Side-chain replacements in a nanobody against an archaeal single-stranded DNA binding protein

The target was an archaeal single-stranded DNA binding protein with an Ssb-like OB fold.

Target sequence: MNSSELKPRTAIPEIVLEIVSKAEPRKFATDKGSGKVCSCAGKDEAGEVSLSLWNEQCDQFNEGDVVKITDGWCTEYNGQLQVSTGRNGKIEKV

Starting nanobody, numbered sequentially along the chain: QVQLQESGGGLVQAGGSLRLSCAASGSGVSILVLTWYRQAPGKQREWVATMFQFLPTEYASSVEGRFTLSRDNAKNTVYLQMNSLKPEDTAVYYCNLIQKSGEYWGQGTQVTVSS

Backbone model:
């Protein structure tokens, strides 16, 4: 599917995006461990969408990479859609 | 810019309940990670609970089973429901927000639990 077809609170079977920007990772810590998140912008032929990378993904993918997300998740906050792997998805370079 | 405002603190007897709010205002607000901390007089700031976009909510062991995070996306507000309060829960409670344009702190709200 492409970025124009995304719907909030729905699963993403497959989407391919080029990472066009990547913010510095922001760390968080709980008693159960630490992690990090970084916000990215991703694009395809249909447009641009926000993409979040979590934990080790923050280190594996960079601006200019073309990535495929399989079984991803689309969320929405204040009318802005965001794409991620969610709990069960996979992201890889293509 | 994003601003955070905590509210809902106050004085309550042991065993009572309070609901704290962390309201985010400003343009482009999105909640990636929202964390509640607390700090009692003379003590270091203590982690209480963290709400994630899609990971399970996590709670400090001292509050698990008594405190619950929830959200109202229409109001850009996260709630900390605090039940079965103990004098040890007395502190200033702060919220911290990680969102795509930055990291933000509120000013805090006082919770006082009398025995």
């Amino acid at each position: 599917m492409n970025s124009s077809e995304l719907k909030p609170r729905t699963a993403i079977p497959e989407i391919v995006l080029e990472i066009v920007s990547k913010a510095e990772p922001r760390k968080f810590a709980t008693d159960k461990g630490s992690g990090k998140v970084c916000s990215c912008a991703g694009k395809d032929e249909a447009g641009e969408v926000s993409l979040s990378l979590w934990n080790e993904q923050c280190d594996q993918f960079n601006e200019g990479d073309v990535v495929k997300i399989t079984d991803g998740w689309c969320t929405e906050y204040n009318g802005q859609l965001q794409v991620s792997t969610g709990r069960n998805g996979k992201i890889e370079k293509v | 810019q994003v601003q955070l405002q905590e509210s809902g603190g106050g004085l309550v007897q042991a065993g009572g309940s309070l609901r704290l709010s962390c309201a985010a205002s400003g343009s482009g607000v999105s909640i990636l990670v929202l964390t509640w901390y607390r700090q009692a007089p003379g003590k270091q700031r203590e982690w209480v609970a963290t709400m994630f976009q899609f990971l399970p909510t996590e709670y400090a062991s001292s509050v698990e089973g008594r405190f619950t995070l929830s959200r109202d996306n229409a109001k850009n507000t996260v709630y900390l429901q605090m039940n079965s309060l103990k004098p040890e829960d007395t502190a200033v409670y702060y919220c911290n927000l990680i969102q795509k344009s930055g990291e933000y702190w509120g000013q805090g709200t006082q919770v006082t639990v009398s025995s």

All structures and binding effects described here were computed, and only experiment could confirm them.

The first mutant combined Leu32→Val in CDR1 with Gly102→Ala in CDR3, and was predicted to bind more weakly than its parent, the starting design. Leu32 had rested against target Val37, while Gly102 had grazed target Arg26. The mutant could not be placed reliably on the target, so its contacts offered no explanation.

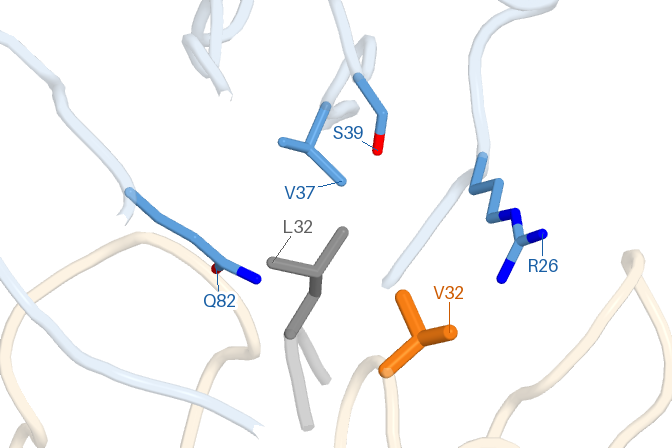
Leu32→Val near target Arg26, Val37, Ser39 and Gln82, with the old side chain in gray, the new one in orange and target residues in blue. Only one of the repeated predictions is pictured each time, with dashes for its possible hydrogen bonds; some don't hold up in repeat predictions, and the text doesn't count them.

The paired change Val29→Ser and Gly102→Ile hurt predicted binding. Val29, in CDR1, had lightly touched target Tyr77 and Asn78. One position became more polar and the other bulkier, but with no dependable model of the complex their effects could not be separated.

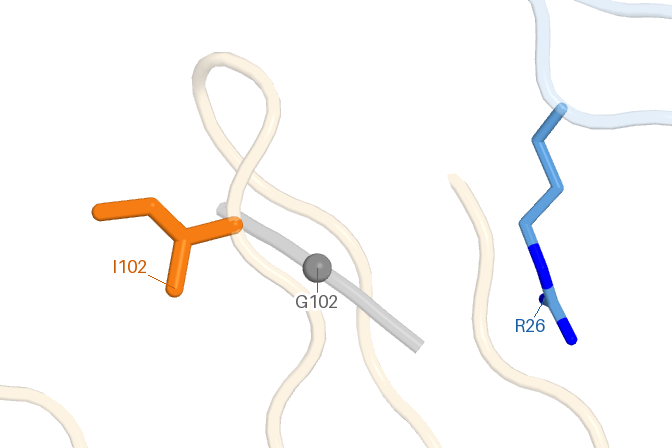
Gly102→Ile beside target Arg26.

Leu32→Phe with Val33→Arg reduced the computed affinity and left the binding geometry uncertain. Val33 had lain against target Phe28 and Trp54. A long, charged arginine may have fitted poorly beside these rings, although the larger residue at 32 could also have interfered.

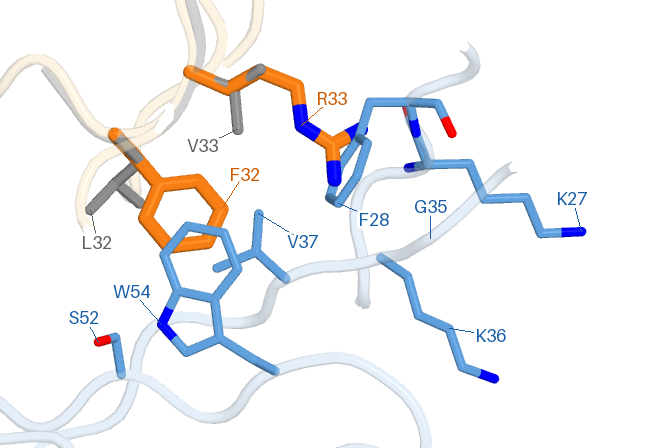
Leu32→Phe and Val33→Arg laid onto the parent's pose, near target Phe28, Val37 and Trp54.

The binder bearing Ser30→Asp and Val33→Leu was predicted to underperform the parent. Ser30 had contacted target Tyr77, so both replacements altered CDR1 residues next to aromatic rings. Either the new charge or the added bulk might have been responsible, but no convincing complex emerged.

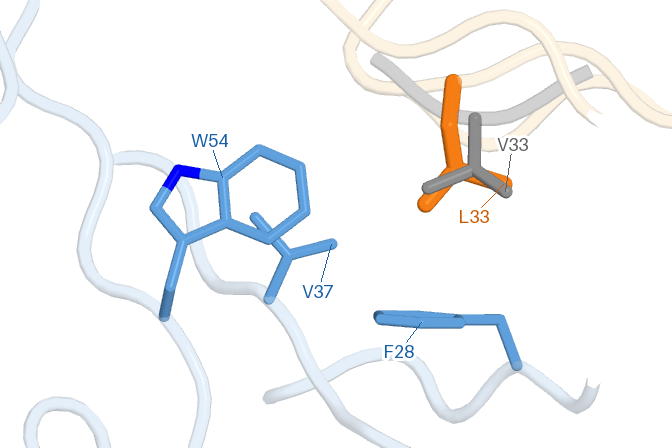
Val33→Leu near target Phe28, Val37 and Trp54.

On its own, Gly102→Ile was harmful to predicted binding, again with no reliable placement. Because Gly102 had only brushed target Arg26, a lost contact seemed an unlikely cause. A bulky, β-branched side chain may instead have disturbed the shape of CDR3.

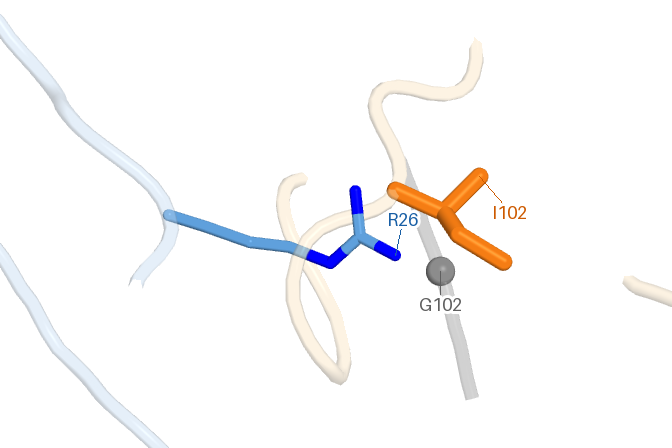
Gly102→Ile laid onto the parent's pose, beside target Arg26.

Leu55→Phe, in CDR2, was predicted to strengthen binding greatly. The leucine had scarcely reached target Arg87, whereas the phenylalanine packed against target Trp54, Gly86 and Arg87. Its binder neighbours adjusted too: Phe52 reached target Trp54, and Phe54 exchanged target Gly86 for Gln82 and Val83. A broad, flat ring probably suited this surface, since it can lie against a tryptophan, an exposed glycine backbone and an arginine side chain. This mutant became the parent.

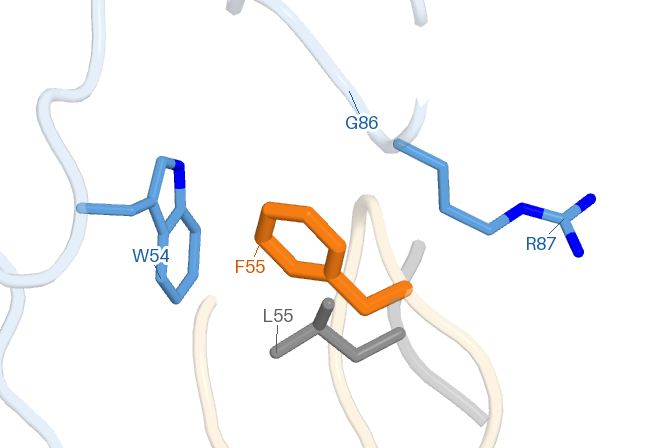
Leu55→Phe among target Trp54, Gly86 and Arg87.

Once Phe55→Leu and Lys100→Pro were introduced, the nanobody became a much weaker binder in the calculation. The restored leucine made no lasting contact, and binder Pro56 lost target Arg87. In CDR3, Pro100 touched target Tyr77, whereas the lysine had touched Ser39. Given the previous mutant, removal of the ring probably explained much of the loss.

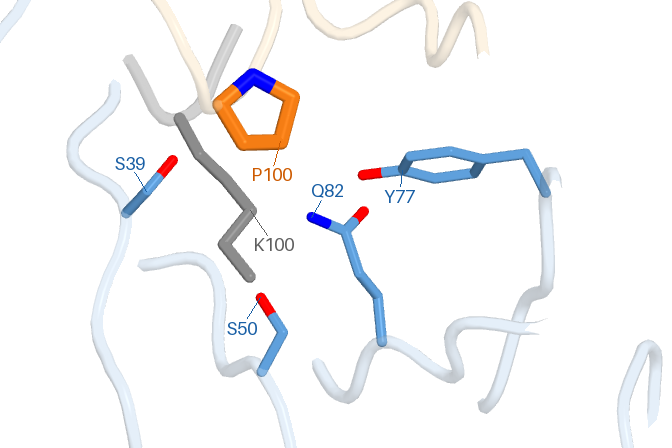
Lys100→Pro near target Ser39, Ser50, Tyr77 and Gln82.

The double change Lys100→Gly and Gly102→Ser badly hurt predicted binding. It removed the side chain that had met target Ser39 and added a small polar one near target Arg26. Altered CDR3 flexibility was a possible cause, but the complex was too uncertain to show one.

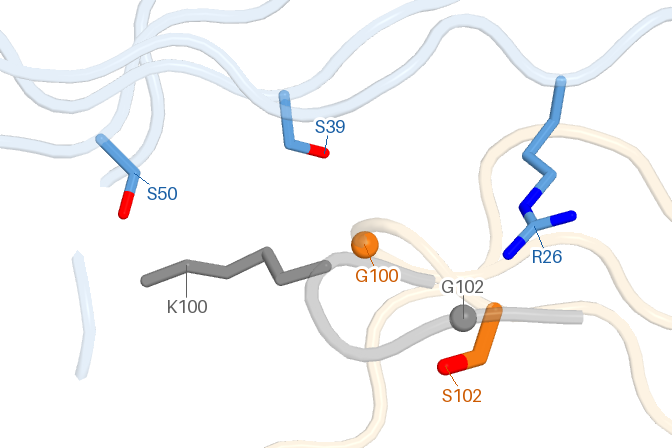
Lys100→Gly and Gly102→Ser near target Arg26, Ser39 and Ser50.

Phe55→Met with Tyr59→Gly sharply reduced the modelled affinity. Methionine kept target Trp54 but lost Gly86 and Arg87, and binder Phe54 lost target Trp73, Thr75 and Gln82. A flexible chain was apparently a poor substitute for the ring. Tyr59 had made no stable contact and Gly59 only skimmed target Asp31, though the glycine may also have loosened CDR2.

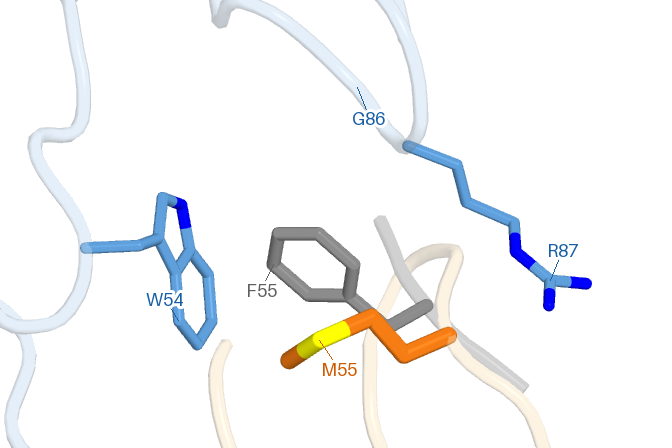
Phe55→Met near target Trp54, Gly86 and Arg87.

The binder bearing Gln53→Asp fell short of the parent in predicted binding. This CDR2 glutamine had hydrogen-bonded to target Thr75 and Gln82. Aspartate bonded to target Tyr77 and Gln82 and packed near Trp54, but binder Phe54 lost target Thr75, Gln82 and Val83. The new bonds may not have repaid that lost packing and the cost of partly burying a charge.

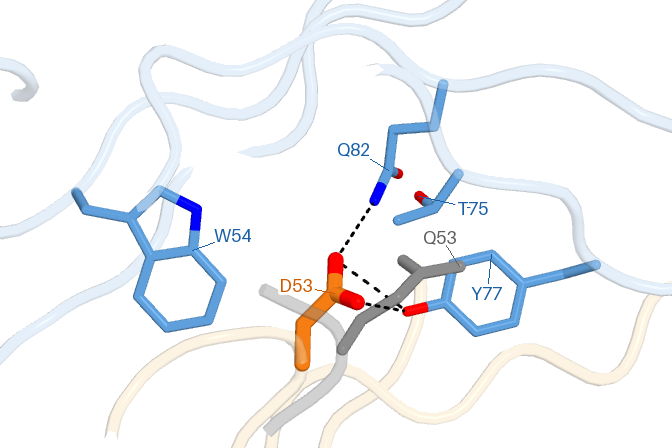
Gln53→Asp among target Trp54, Thr75, Tyr77 and Gln82.

Gln53→Thr together with Glu58→Ser was beneficial for predicted binding. Thr53 gave up the glutamine's hydrogen bonds and simply packed against target Thr75. At the end of CDR2, Ser58 kept the contact with target Thr30 and added hydrogen bonds to the side chain and backbone of target Asp31. A short hydroxyl plausibly suited this acidic loop better than another carboxylate, although neither replacement was tested alone. Both were carried into the new parent.

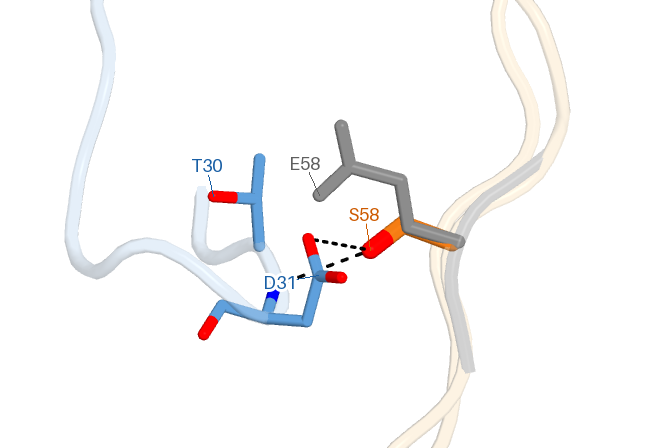
Glu58→Ser beside target Thr30 and Asp31.

Ile31→Asn with Pro56→Gln was predicted to weaken binding greatly. Asn31 still touched target Tyr77, but Gln56 barely reached target Arg87, against which the proline had packed. The nanobody shifted, losing the hydrogen bond from its Val29 backbone to target Asn78. The proline's rigidity, the isoleucine's nonpolar surface or both may have helped to hold it in place.

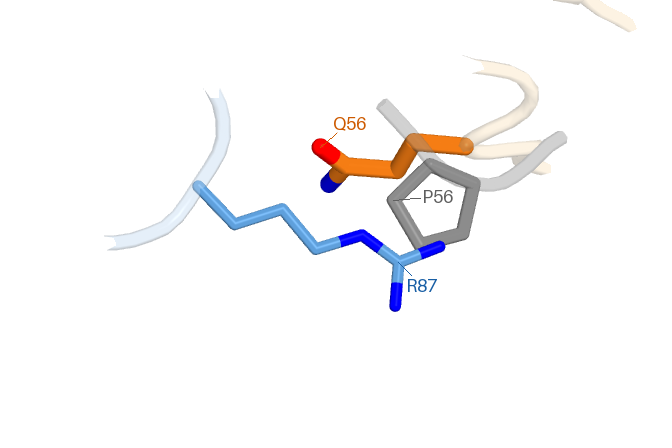
Pro56→Gln beside target Arg87.

With Leu32→Arg and Lys100→Gly, the nanobody was expected to bind far less tightly. Leu32 had sat loosely among target Val37, Ser39, Ser52, Trp54 and Gln82; arginine packed against Trp54 and hydrogen-bonded to Gln82. Meanwhile, binder Phe54 lost target Gln82 and Val83, and Gly100 lacked the lysine's bond to target Gln80. The arginine may have gained its contacts at the expense of Phe54.

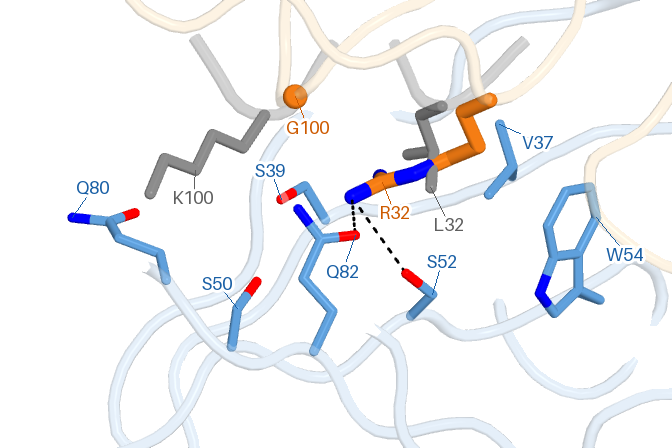
Leu32→Arg and Lys100→Gly near target Val37, Ser39, Trp54, Gln80 and Gln82.

The combination of Phe55→Arg and Ser58→Glu severely hurt predicted binding, and no trustworthy complex was obtained. In the parent's geometry it would have put a positive charge near target Arg87 and a negative one near target Asp31. Repulsion at either site could have compounded the loss of the ring and the serine's hydrogen bonds.

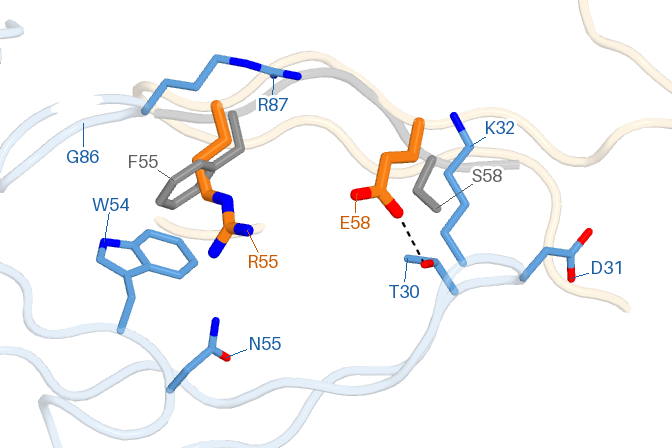
Phe55→Arg and Ser58→Glu near target Thr30, Asp31, Trp54, Gly86 and Arg87.

Lys100→Asn was essentially neutral for computed affinity, and the parent was retained. A hydrogen bond to target Gln80 gave way to one with target Ser50. This even exchange suggested that the lysine's charge and length were dispensable.

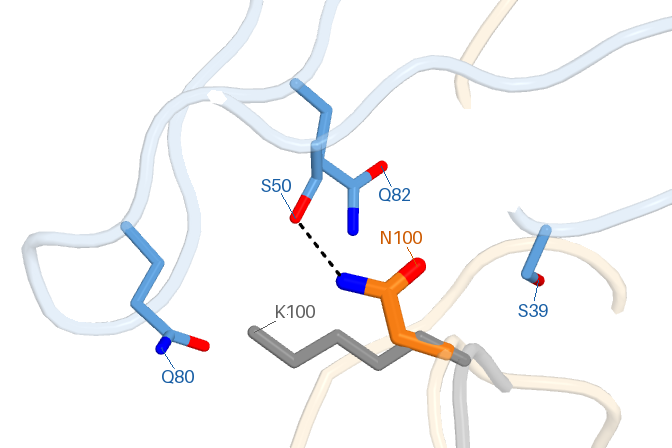
Lys100→Asn near target Ser39, Ser50, Gln80 and Gln82.

The binder bearing Ile31→Phe and Phe52→Pro outperformed the parent in predicted binding. Phe31 packed against target Tyr77, as isoleucine had, but now offered ring-to-ring contact. Pro52 kept target Trp54 while giving up Phe28 and Thr30, and binder Ile98 reached target Phe28. Ser58 lost its bond to the backbone of target Asp31 but packed against that residue. Better aromatic packing or a stiffer CDR2 might have accounted for the gain, though the contacts did not settle which. This double mutant became the parent.

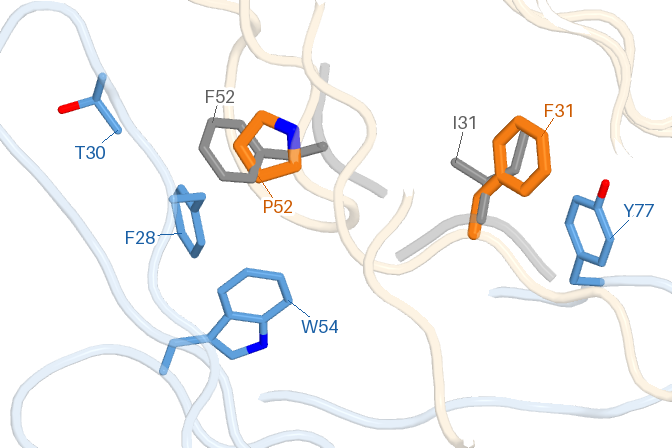
Ile31→Phe and Phe52→Pro near target Phe28, Thr30, Trp54 and Tyr77.

Leu32→Asp with Phe55→Tyr was very harmful to modelled binding. Asp32 hydrogen-bonded to target Gln82, but brought a charge into partly nonpolar surroundings. Tyr55 retained target Trp54 and lost Gly86 and Arg87, perhaps because its hydroxyl did not fit there. Either replacement could have caused the decline.

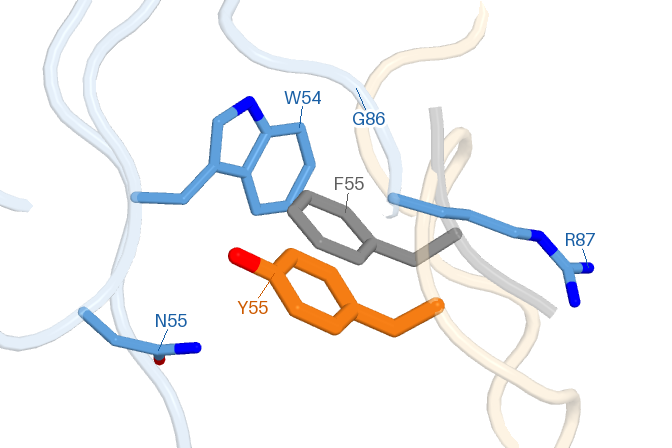
Phe55→Tyr near target Trp54, Asn55, Gly86 and Arg87.

Gly102→Asp was predicted to leave binding about unchanged, and was not kept. Despite its complementary charge, the aspartate only grazed target Arg26. The backbone of binder Ser101 gained a hydrogen bond to that arginine while binder Glu103 lost contact with it, and these changes may have cancelled.

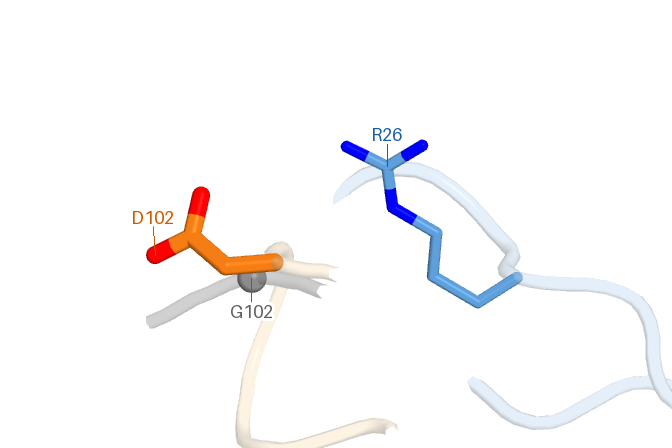
Gly102→Asp beside target Arg26.

Once Leu32→Trp and Phe55→His were introduced, the nanobody became a far weaker binder by prediction. Trp32 packed against target Val37, Ser39, Ser52 and Trp54 and hydrogen-bonded to Gln82. However, His55 touched only target Trp54, binder Pro52 lost that tryptophan, and binder Phe54 lost target Gln82. Filling the space at 32 apparently either failed to offset the smaller, more polar ring at 55 or itself crowded CDR2.

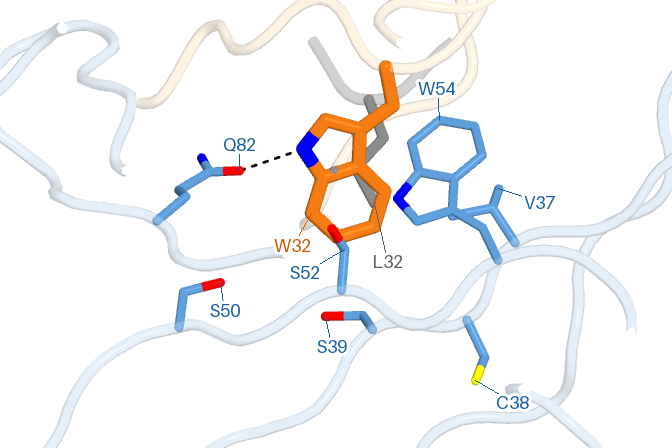
Leu32→Trp among target Val37, Ser39, Ser52, Trp54 and Gln82.

The best design carried Ile31→Phe, Phe52→Pro, Gln53→Thr, Leu55→Phe and Glu58→Ser. Its interface was modelled with confidence, and it was predicted to bind far better than the starting nanobody.

Final sequence: QVQLQESGGGLVQAGGSLRLSCAASGSGVSFLVLTWYRQAPGKQREWVATMPTFFPTSYASSVEGRFTLSRDNAKNTVYLQMNSLKPEDTAVYYCNLIQKSGEYWGQGTQVTVSS

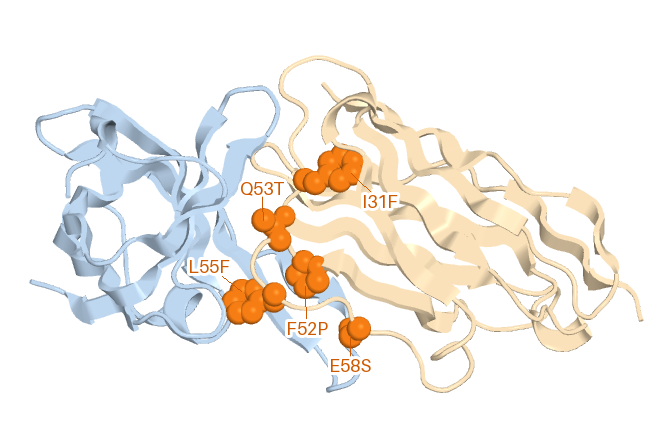
The final complex, with the target in pale blue, the binder in pale orange and the side chains that differ from the start as orange spheres.

For this target, the predictions favored nonpolar packing around its Trp54, supplied by binder Val33, Pro52, Phe54 and Phe55. The clearest preference was for phenylalanine at 55, which also covered target Gly86 and Arg87; every mutant that replaced it did much worse, though each had a second replacement. Beside it, binder Phe54 spread across target Trp73, Thr75 and Gln82 to Ser84, and Pro56 met target Arg87.

Around this core, the favored design placed binder Val29, Ser30 and Phe31 against target Tyr77, and framework Trp47 and a small, neutral Ser58 against the target loop at Thr30 and Asp31. Binder Ile98 covered target Arg26 and Phe28. Ser58 and Phe31 each arrived with another replacement, so their individual worth remained uncertain.

The predictions argued against aspartate at binder position 53 and isoleucine at 102, whereas asparagine at 100 and aspartate at 102 were tolerated. No paired change involving Leu32 or Val33 helped. Above all, they disfavored mutants that gained new contacts while weakening the packing of binder Phe54 and Phe55.